# Substitutions at the interface of a minibinder with thymidylate synthase

The starting design is a 66-residue helical minibinder modelled against thymidylate synthase.

Target sequence: MTPVNILDIKDRAQFRQWLIENHATERECWVVAKRGKTQPEDALWYLDAVEEALCFGWIDSTLKSVNGEPLQRFGPRTKSGKWTELNKERCRRLEKLRLMTESGRKACPDLNAKFEIMPEIITAFKKTPFAWENFQAMPSLYQRVRIDNIHRVKSKPELFNSRLQKLIEASAKGEMIGDWHDFGRLLDY

Starting design: MEFTDEELDEMMILFYQLIEEDEEMVVFSFSELLDMDEDELKNLFKQLRKRHPNKELDKFYDKYFN

Folding the sequences together gives this model.
């Protein structure tokens, strides 16, 4: 597969401008998107790129080395693509910030749909003292993101059970695990 | 996670390269792979080794997971 639209993008505004001009007609682009806990200097931050892509109904996919550079692919979401609770919350925030476009809205699922926890997960939580009570007291977004992380791997029993057990053990201690708020962006917006 | 961004890039590039033609392998998005812990990545690459015998994958696995 040969990359199409390899972009030289230095910040989120340049990426947004490309998406404004090209999201409706192009099928992909490839960018260097730096990761890390803070925004990089003179480079596109991966979190910013993910957010801009969501605004236009696009999503990250694979990563490929081209001339020694790790290039991140972005392209339109498919209708059959599944939505994570994290990306749903990103969309809620992007709408409140007035960054979401009509194309992004059309790609979104019903953001008001109720999130429900599989009953067997609740049953497993209740077998460990304090776990369910402590978990229910944690932030609503945290609960959705962590349970979604387990739901998404239900076809893989070993991974499902491993993630569930880790979450239960942390909850029993009153501790949260994993990333869930995009370095604070998804808190109090 | 103890991996640097460069180590993660190397890992993810190798993963996608090997599954590019594998219609039966469950594909994780880049963000899903980033959300995995070390144990999950080790197990994923263990399964990848079973499906795609590869010298580069073996060297990678021995360097980072053994």
């Amino acid at each position: 597969m040969t990359p199409v639209n390899i972009l030289d993008i230095k910040d989120r505004a340049q990426f947004r401008q490309w998406l404004i001009e090209n999201h409706a007609t192009e099928r992909e682009c490839w960018v260097v998107a730096k990761r890390g806990k803070t925004q990089p200097e003179d480079a596109l931050w991966y979190l910013d790129a993910v957010e801009e892509a969501l605004c236009f109904g696009w999503i990250d996919s694979t990563l490929k080395s081209v001339n020694g550079e790790p290039l991140q692919r972005f392209g339109p979401r498919t209708k059959s693509g599944k939505w994570t609770e994290l990306n749903k919350e990103r969309c809620r925030r992007l709408e409140k910030l007035r960054l979401m476009t009509e194309s992004g809205r059309k790609a979104c699922p019903d953001l008001n749909a109720k999130f429900e926890i599989m009953p067997e997960i609740i049953t497993a939580f209740k077998k460990t003292p304090f776990a369910w009570e402590n978990f229910q007291a944690m932030p609503s977004l945290y609960q959705r993101v962590r349970i979604d992380n387990i739901h998404r791997v239900k076809s893989k029993p070993e991974l499902f059970n491993s993630r569930l057990q880790k979450l239960i053990e942390a909850s029993a201690k009153g501790e949260m695990i994993g990333d869930w708020h995009d370095f604070g962006r998804l808190l109090d917006y | 996670m103890e991996f640097t961004d460069e180590e993660l890039d190397e890992m993810m590039i190798l993963f996608y390269q090997l599954i590019e033609e594998d219609e039966e392998m469950v594909v994780f998005s880049f963000s899903e792979l980033l959300d995995m812990d070390e144990d999950e990545l080790k197990n994923l690459f263990k399964q990848l080794r079973k499906r795609h015998p590869n010298k580069e994958l073996d060297k990678f696995y021995d360097k980072y997971f053994n």

Binder helix 1 lies along target strands, with I13 and Y16 covering the stretch from target T62 to S65, while D5 and D9 engage target R35. In helix 2, binder F30 sits among target R35, Y46, L63 and Q72, with binder L34 alongside. The binder's acidic E32, D35, D37 and E40 pair with basic residues on target helices.

Structures and outcomes alike come from computational prediction, and none has been confirmed by experiment. Each step modifies the best design so far, the incumbent. Residues belong to the binder unless marked as the target's.

## Step 1: D9Y+Y16S+F30N

Once D9Y+Y16S+F30N is introduced, the predicted interaction weakens sharply. The variant cannot be placed reliably, so its contacts are unknown. It gives up the charge that pairs with target R35 and the rings that rest on target L63, any of which could matter.

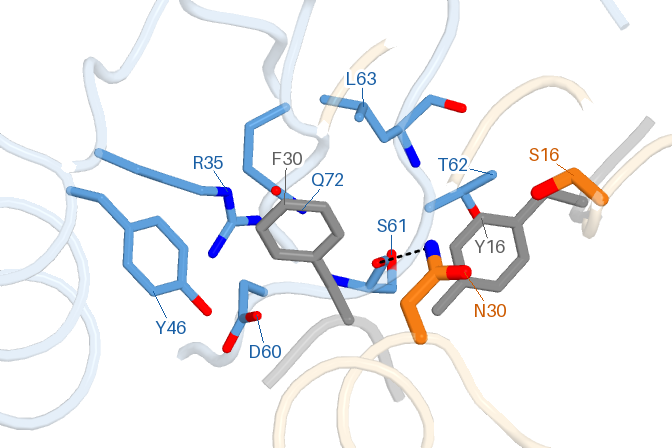
F30N and Y16S near target R35, Y46, T62 and L63, with old side chains gray, new ones orange and target residues blue. These views use one predicted model apiece and draw its polar contacts as dashes; the description keeps to bonds found in a majority of the models.

## Step 2: Y16H+F30Y

Computed binding for Y16H+F30Y is much weaker. H16 keeps target T62 but leaves L63. Y30 hydrogen-bonds to target R35, yet loses target Q72 and the backbone pairing with target S61, and L34 leaves target Y46. The added hydroxyl may unsettle helix 2 in this background.

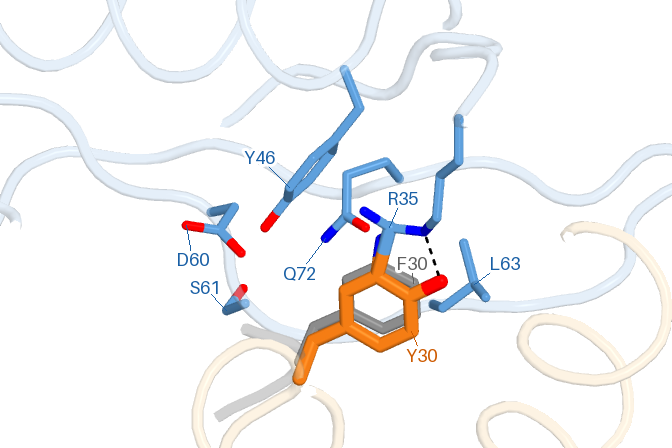
F30Y among target R35, Y46, S61, L63 and Q72.

## Step 3: F28V+F30L+D37R

The predicted affinity of F28V+F30L+D37R comes out far behind the incumbent's. No dependable binding mode emerges. Aromatic side chains shrink, and a positive charge replaces the aspartate that paired with target K166, so both poorer packing and repulsion are plausible.

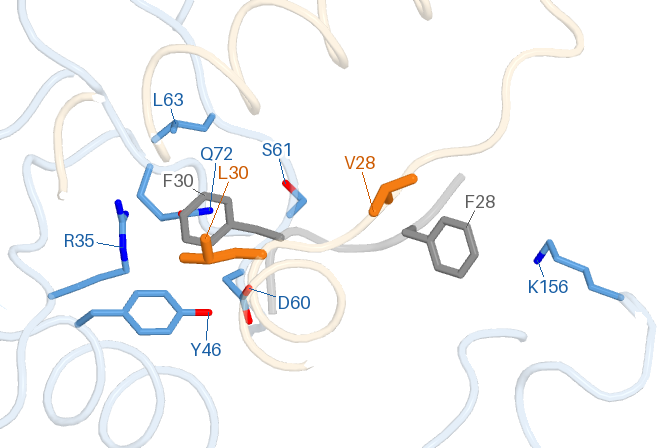
F30L and F28V, laid onto the earlier design's pose, near target R35, Y46, L63 and K156.

## Step 4: V26E+S31Y+L34Y

With V26E+S31Y+L34Y in place, the modelled interaction weakens. E26 gains a salt bridge to target K156, and Y31 and Y34 hydrogen-bond to target D60 and R35, respectively. However, position 34 leaves target Y46, and the backbone bonds of D5 and F30 to the target disappear. The new polar contacts apparently fail to compensate.

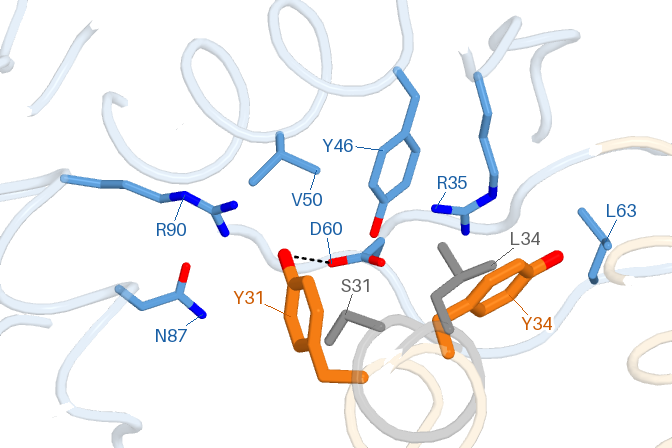
S31Y and L34Y near target R35, Y46 and D60.

## Step 5: D9N+F28M+M36Y

Weaker binding is computed for D9N+F28M+M36Y. Neutral N9 loses the salt bridge to target R35 and the packing against target L63 and P70, while I13 slips off target L63 and K64, suggesting a looser helix 1. M28 and Y36 only graze the target.

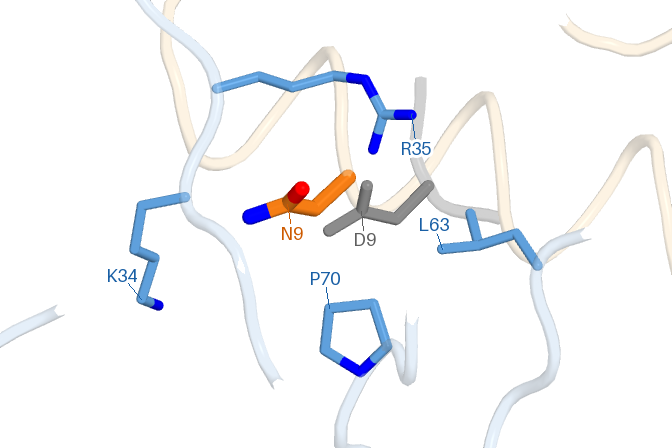
D9N beside target K34, R35, L63 and P70.

## Step 6: E20I+F30Y+D39G

In predicted affinity, E20I+F30Y+D39G falls far behind the incumbent. Its placement is too uncertain for contacts to explain why. Isoleucine cannot reproduce the E20 hydrogen bond to the backbone of target M1, and glycine may destabilize helix 3.

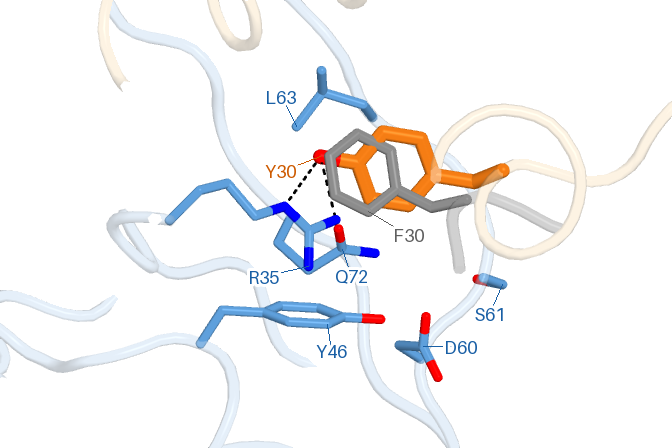
F30Y with target R35, Y46, L63 and Q72.

## Step 7: D5P+Y16H+F30Y

Once D5P+Y16H+F30Y is introduced, the predicted interaction weakens greatly. P5 touches target R35 without the former hydrogen bond, while H16 bonds to the backbone of target L63. As in step 2, Y30 lacks the contacts with target S61 and Q72, and L34 leaves target Y46, again suggesting a poorly seated helix 2.

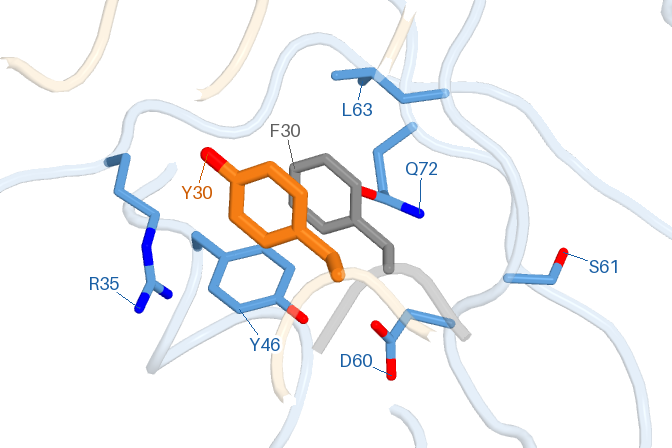
F30Y beside target R35, Y46, S61 and Q72.

## Step 8: E20L+L34D+D37Y

Computed binding for E20L+L34D+D37Y is far weaker. L20 moves from target M1 to K64, and Y37 replaces a salt bridge to target K166 with packing. D34 trades hydrophobic contact for a salt bridge to target R35. The binder shifts, and D5 and D9 lose their bonds to that arginine, perhaps because D34 competes for it.

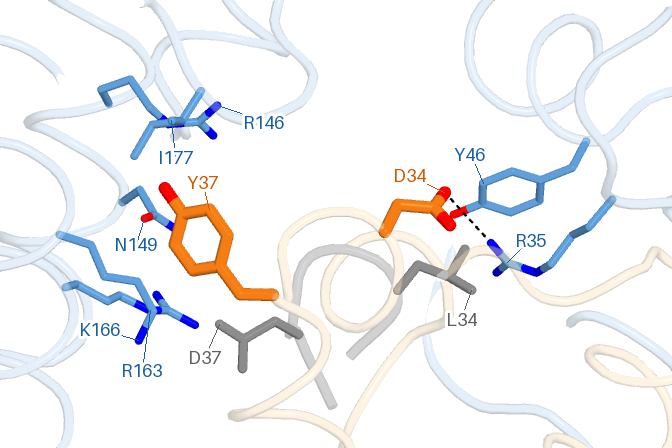
D37Y and L34D near target R35, Y46, R163, K166 and I177.

## Step 9: Y16H+M36Y

The expected affinity of Y16H+M36Y comes out behind the incumbent's. H16 preserves contact with target T62 and L63, and Y36 only brushes target L159 and R163. The cost may lie elsewhere: although M12 reaches target L63, F30 leaves it, and both D5 and F30 lose their backbone bonds to the target.

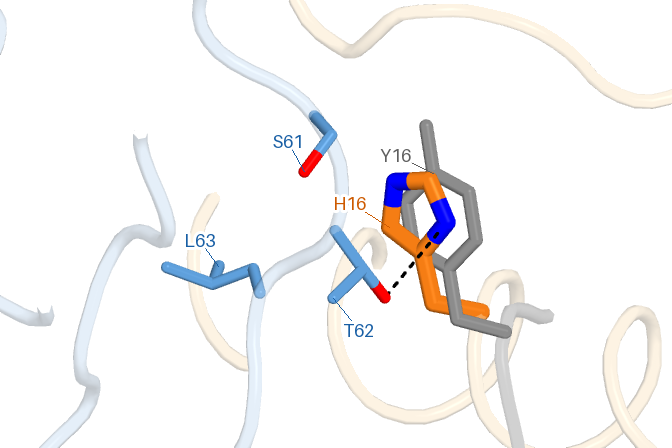
Y16H against target S61, T62 and L63.

## Step 10: F28L+D39H+E40W

With F28L+D39H+E40W, the modelled interaction weakens severely, and no trustworthy pose is found. E40 had paired with target R163, and D39 lay near target K166. Removing acids opposite this basic surface is a plausible cause, though F28L may contribute.

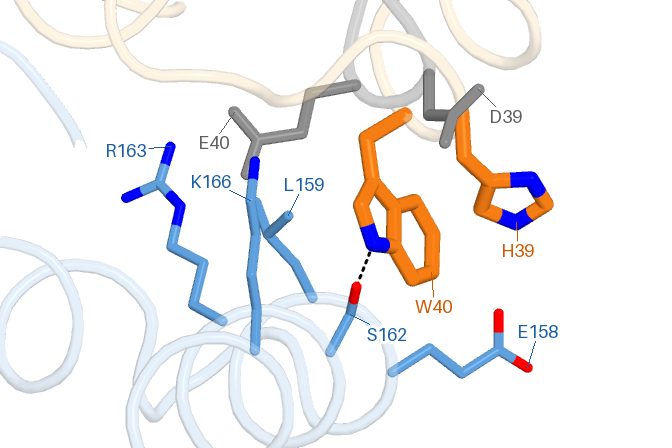
E40W and D39H near target L159, R163 and K166.

## Step 11: D5S+F30W+D39V

Much weaker binding is computed for D5S+F30W+D39V. S5 bonds to the backbone of target R35, and V39 makes no lasting contact. W30 keeps target R35 and Y46 but loses target S61, L63 and Q72, while F28 and L34 lose their packing. Tryptophan may be too bulky for this site.

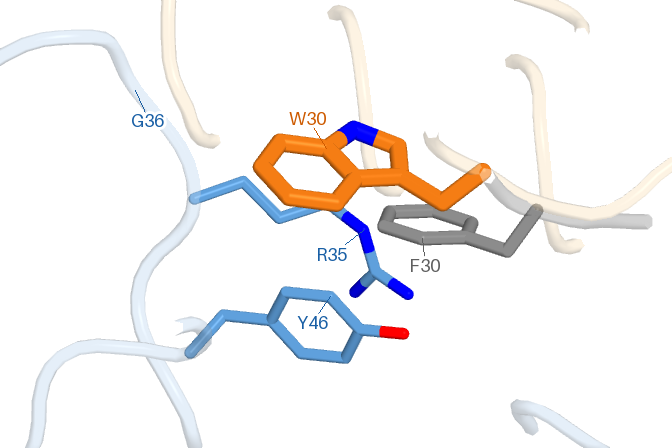
F30W near target R35, G36 and Y46, with the old binder laid onto the new pose.

## Step 12: D9F+E40D

The predicted affinity of D9F+E40D trails the incumbent's by a wide margin, and the complex is poorly defined. Phenylalanine cannot form a salt bridge with target R35, and aspartate, though still acidic, may be too short to span target L159 and R163 as E40 does.

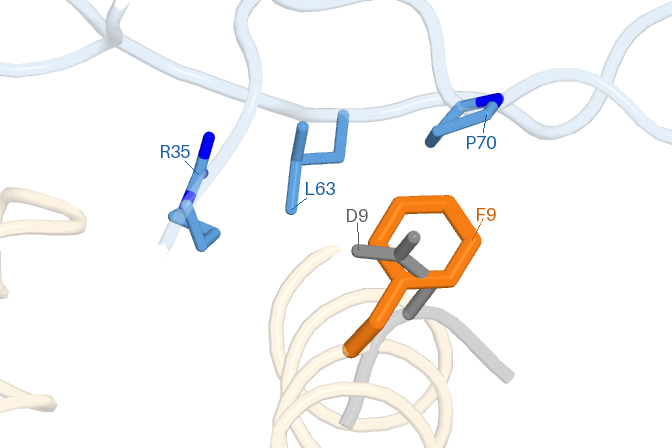
D9F beside target R35, L63 and P70.

## Step 13: L8F+Y16H+E38Y

Once L8F+Y16H+E38Y is introduced, the predicted interaction strengthens, and this variant becomes the incumbent. H16 stays against target T62 and exchanges packing on target L63 for a hydrogen bond to its backbone, while M12 gains contact with that leucine. F8 only skims target R35, and Y38 has no persistent partner. The F30 backbone bond to target S61 and the D35 salt bridge to target R152 lapse. Because H16 makes the same bond in step 7, the contacts do not fully explain the gain.

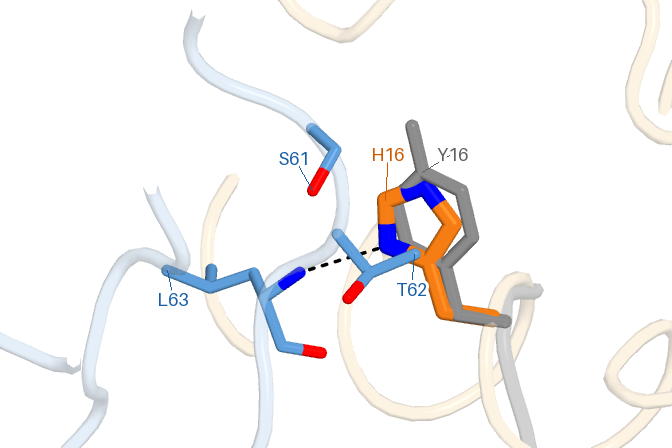
Y16H alongside target S61, T62 and L63.

## Step 14: D9N+Q17D+F30Y

Computed binding for D9N+Q17D+F30Y is far weaker than for the new incumbent. D17 gains a salt bridge to target K64, but target R35 loses its salt bridge with position 9, its packing with position 30 and its hydrogen bond with D5. E20 also releases target M1. The combined retreat from the arginine may be the main cost.

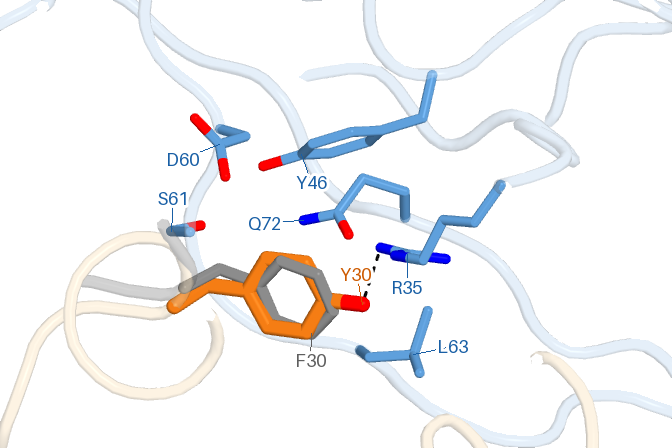
F30Y amid target R35, Y46, L63 and Q72.

## Step 15: E20D+F30I+E40R

Set against the incumbent, E20D+F30I+E40R comes out far behind in predicted affinity. No reliable arrangement is obtained. Branched isoleucine may fill the aromatic site poorly, and R40 would bring like charge toward target R163.

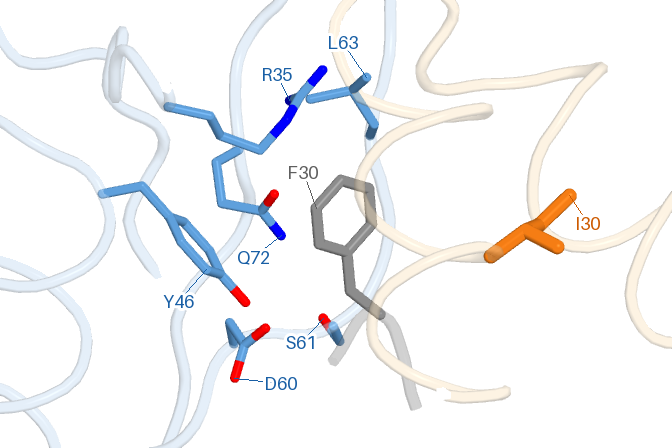
F30I, laid onto the earlier design's pose, among target R35, Y46, L63 and Q72.

## Step 16: D5P+F30Y

With D5P+F30Y, the modelled interaction weakens. P5 rests against target R35 in place of a backbone hydrogen bond. Y30 keeps target R35, Y46 and Q72 but loses target L63. D35 regains its salt bridge to target R152, apparently without offsetting these losses.

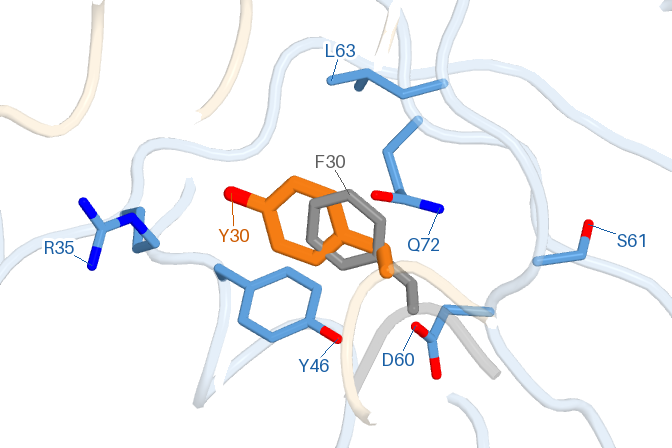
F30Y near target R35, Y46, L63 and Q72.

## Step 17: D5P+F30Y+M36Y

Tighter binding is computed for D5P+F30Y+M36Y, and all three substitutions are carried forward. Y36 lies against target L159, whereas methionine scarcely reached the target. Y30 now contacts target R35, Y46, L63 and Q72, hydrogen-bonds to the arginine and restores the backbone pairing with target S61, which S29 also touches. P5 rests on target R35, and D9 loses its salt bridge there.

Only M36Y separates this variant from step 16, so it accounts for the difference, perhaps by bracing helix 2 so that Y30 seats fully. The benefit appears to depend on context, since Y36 makes only marginal contact in steps 5 and 9.

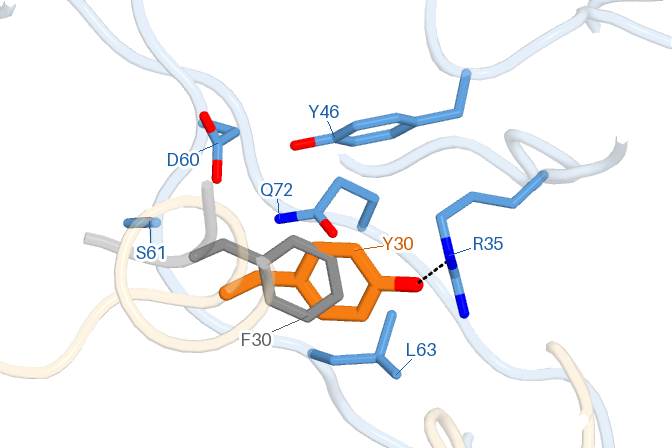
F30Y with target R35, Y46, S61, L63 and Q72.

## Step 18: D9N+M12A

The predicted affinity of D9N+M12A comes out ahead of the incumbent's, and both substitutions are kept. Each position touches target L63 before and after, and D35 loses its salt bridge to target R146, so the contacts offer no clear explanation. Unlike in steps 5 and 14, D9 has no salt bridge left to lose, which may make a neutral residue easier to accept.

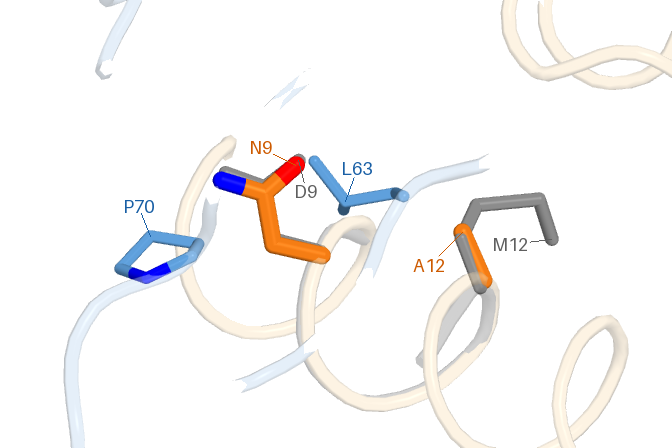
D9N and M12A near target L63 and P70.

## The resulting design and what the target favors

The best design is that of step 18, which carries D5P+L8F+D9N+M12A+Y16H+F30Y+M36Y+E38Y. Its interface is confidently modelled, and its predicted binding is far stronger than that of the starting design.

Final design: MEFTPEEFNEMAILFHQLIEEDEEMVVFSYSELLDYDYDELKNLFKQLRKRHPNKELDKFYDKYFN

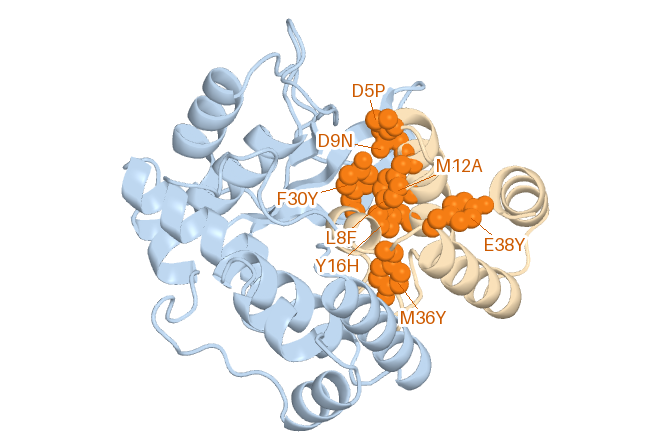
The whole final complex, with the target pale blue, the binder pale orange and side chains that differ from the start as orange spheres.

The predictions favor a single aromatic ring at binder position 30, set among target R35, Y46, L63 and Q72, with hydrophobic L34 beside it. Phenylalanine serves, while tyrosine comes out ahead only in designs that also place Y36 on target L159. Variants with asparagine, leucine, isoleucine or tryptophan at position 30 all fare much worse, although each carries other substitutions too.

Along the target strands, the favored helix 1 packs N9, A12 and I13 around target L63 and offers H16 to its backbone, with P5 against target R35 and E20 bonding to target M1. Position 9 appears to suit a small polar residue, aspartate or asparagine according to context, and variants with an aromatic there lose a defined pose.

Opposite the target's basic helices, the predictions favor keeping acidic E32, D35, D37 and E40 to meet target R152, R163 and K166. They discourage combinations that remove or reverse these charges, shorten E40, or give up packing around positions 30 and 34 in exchange for new polar contacts.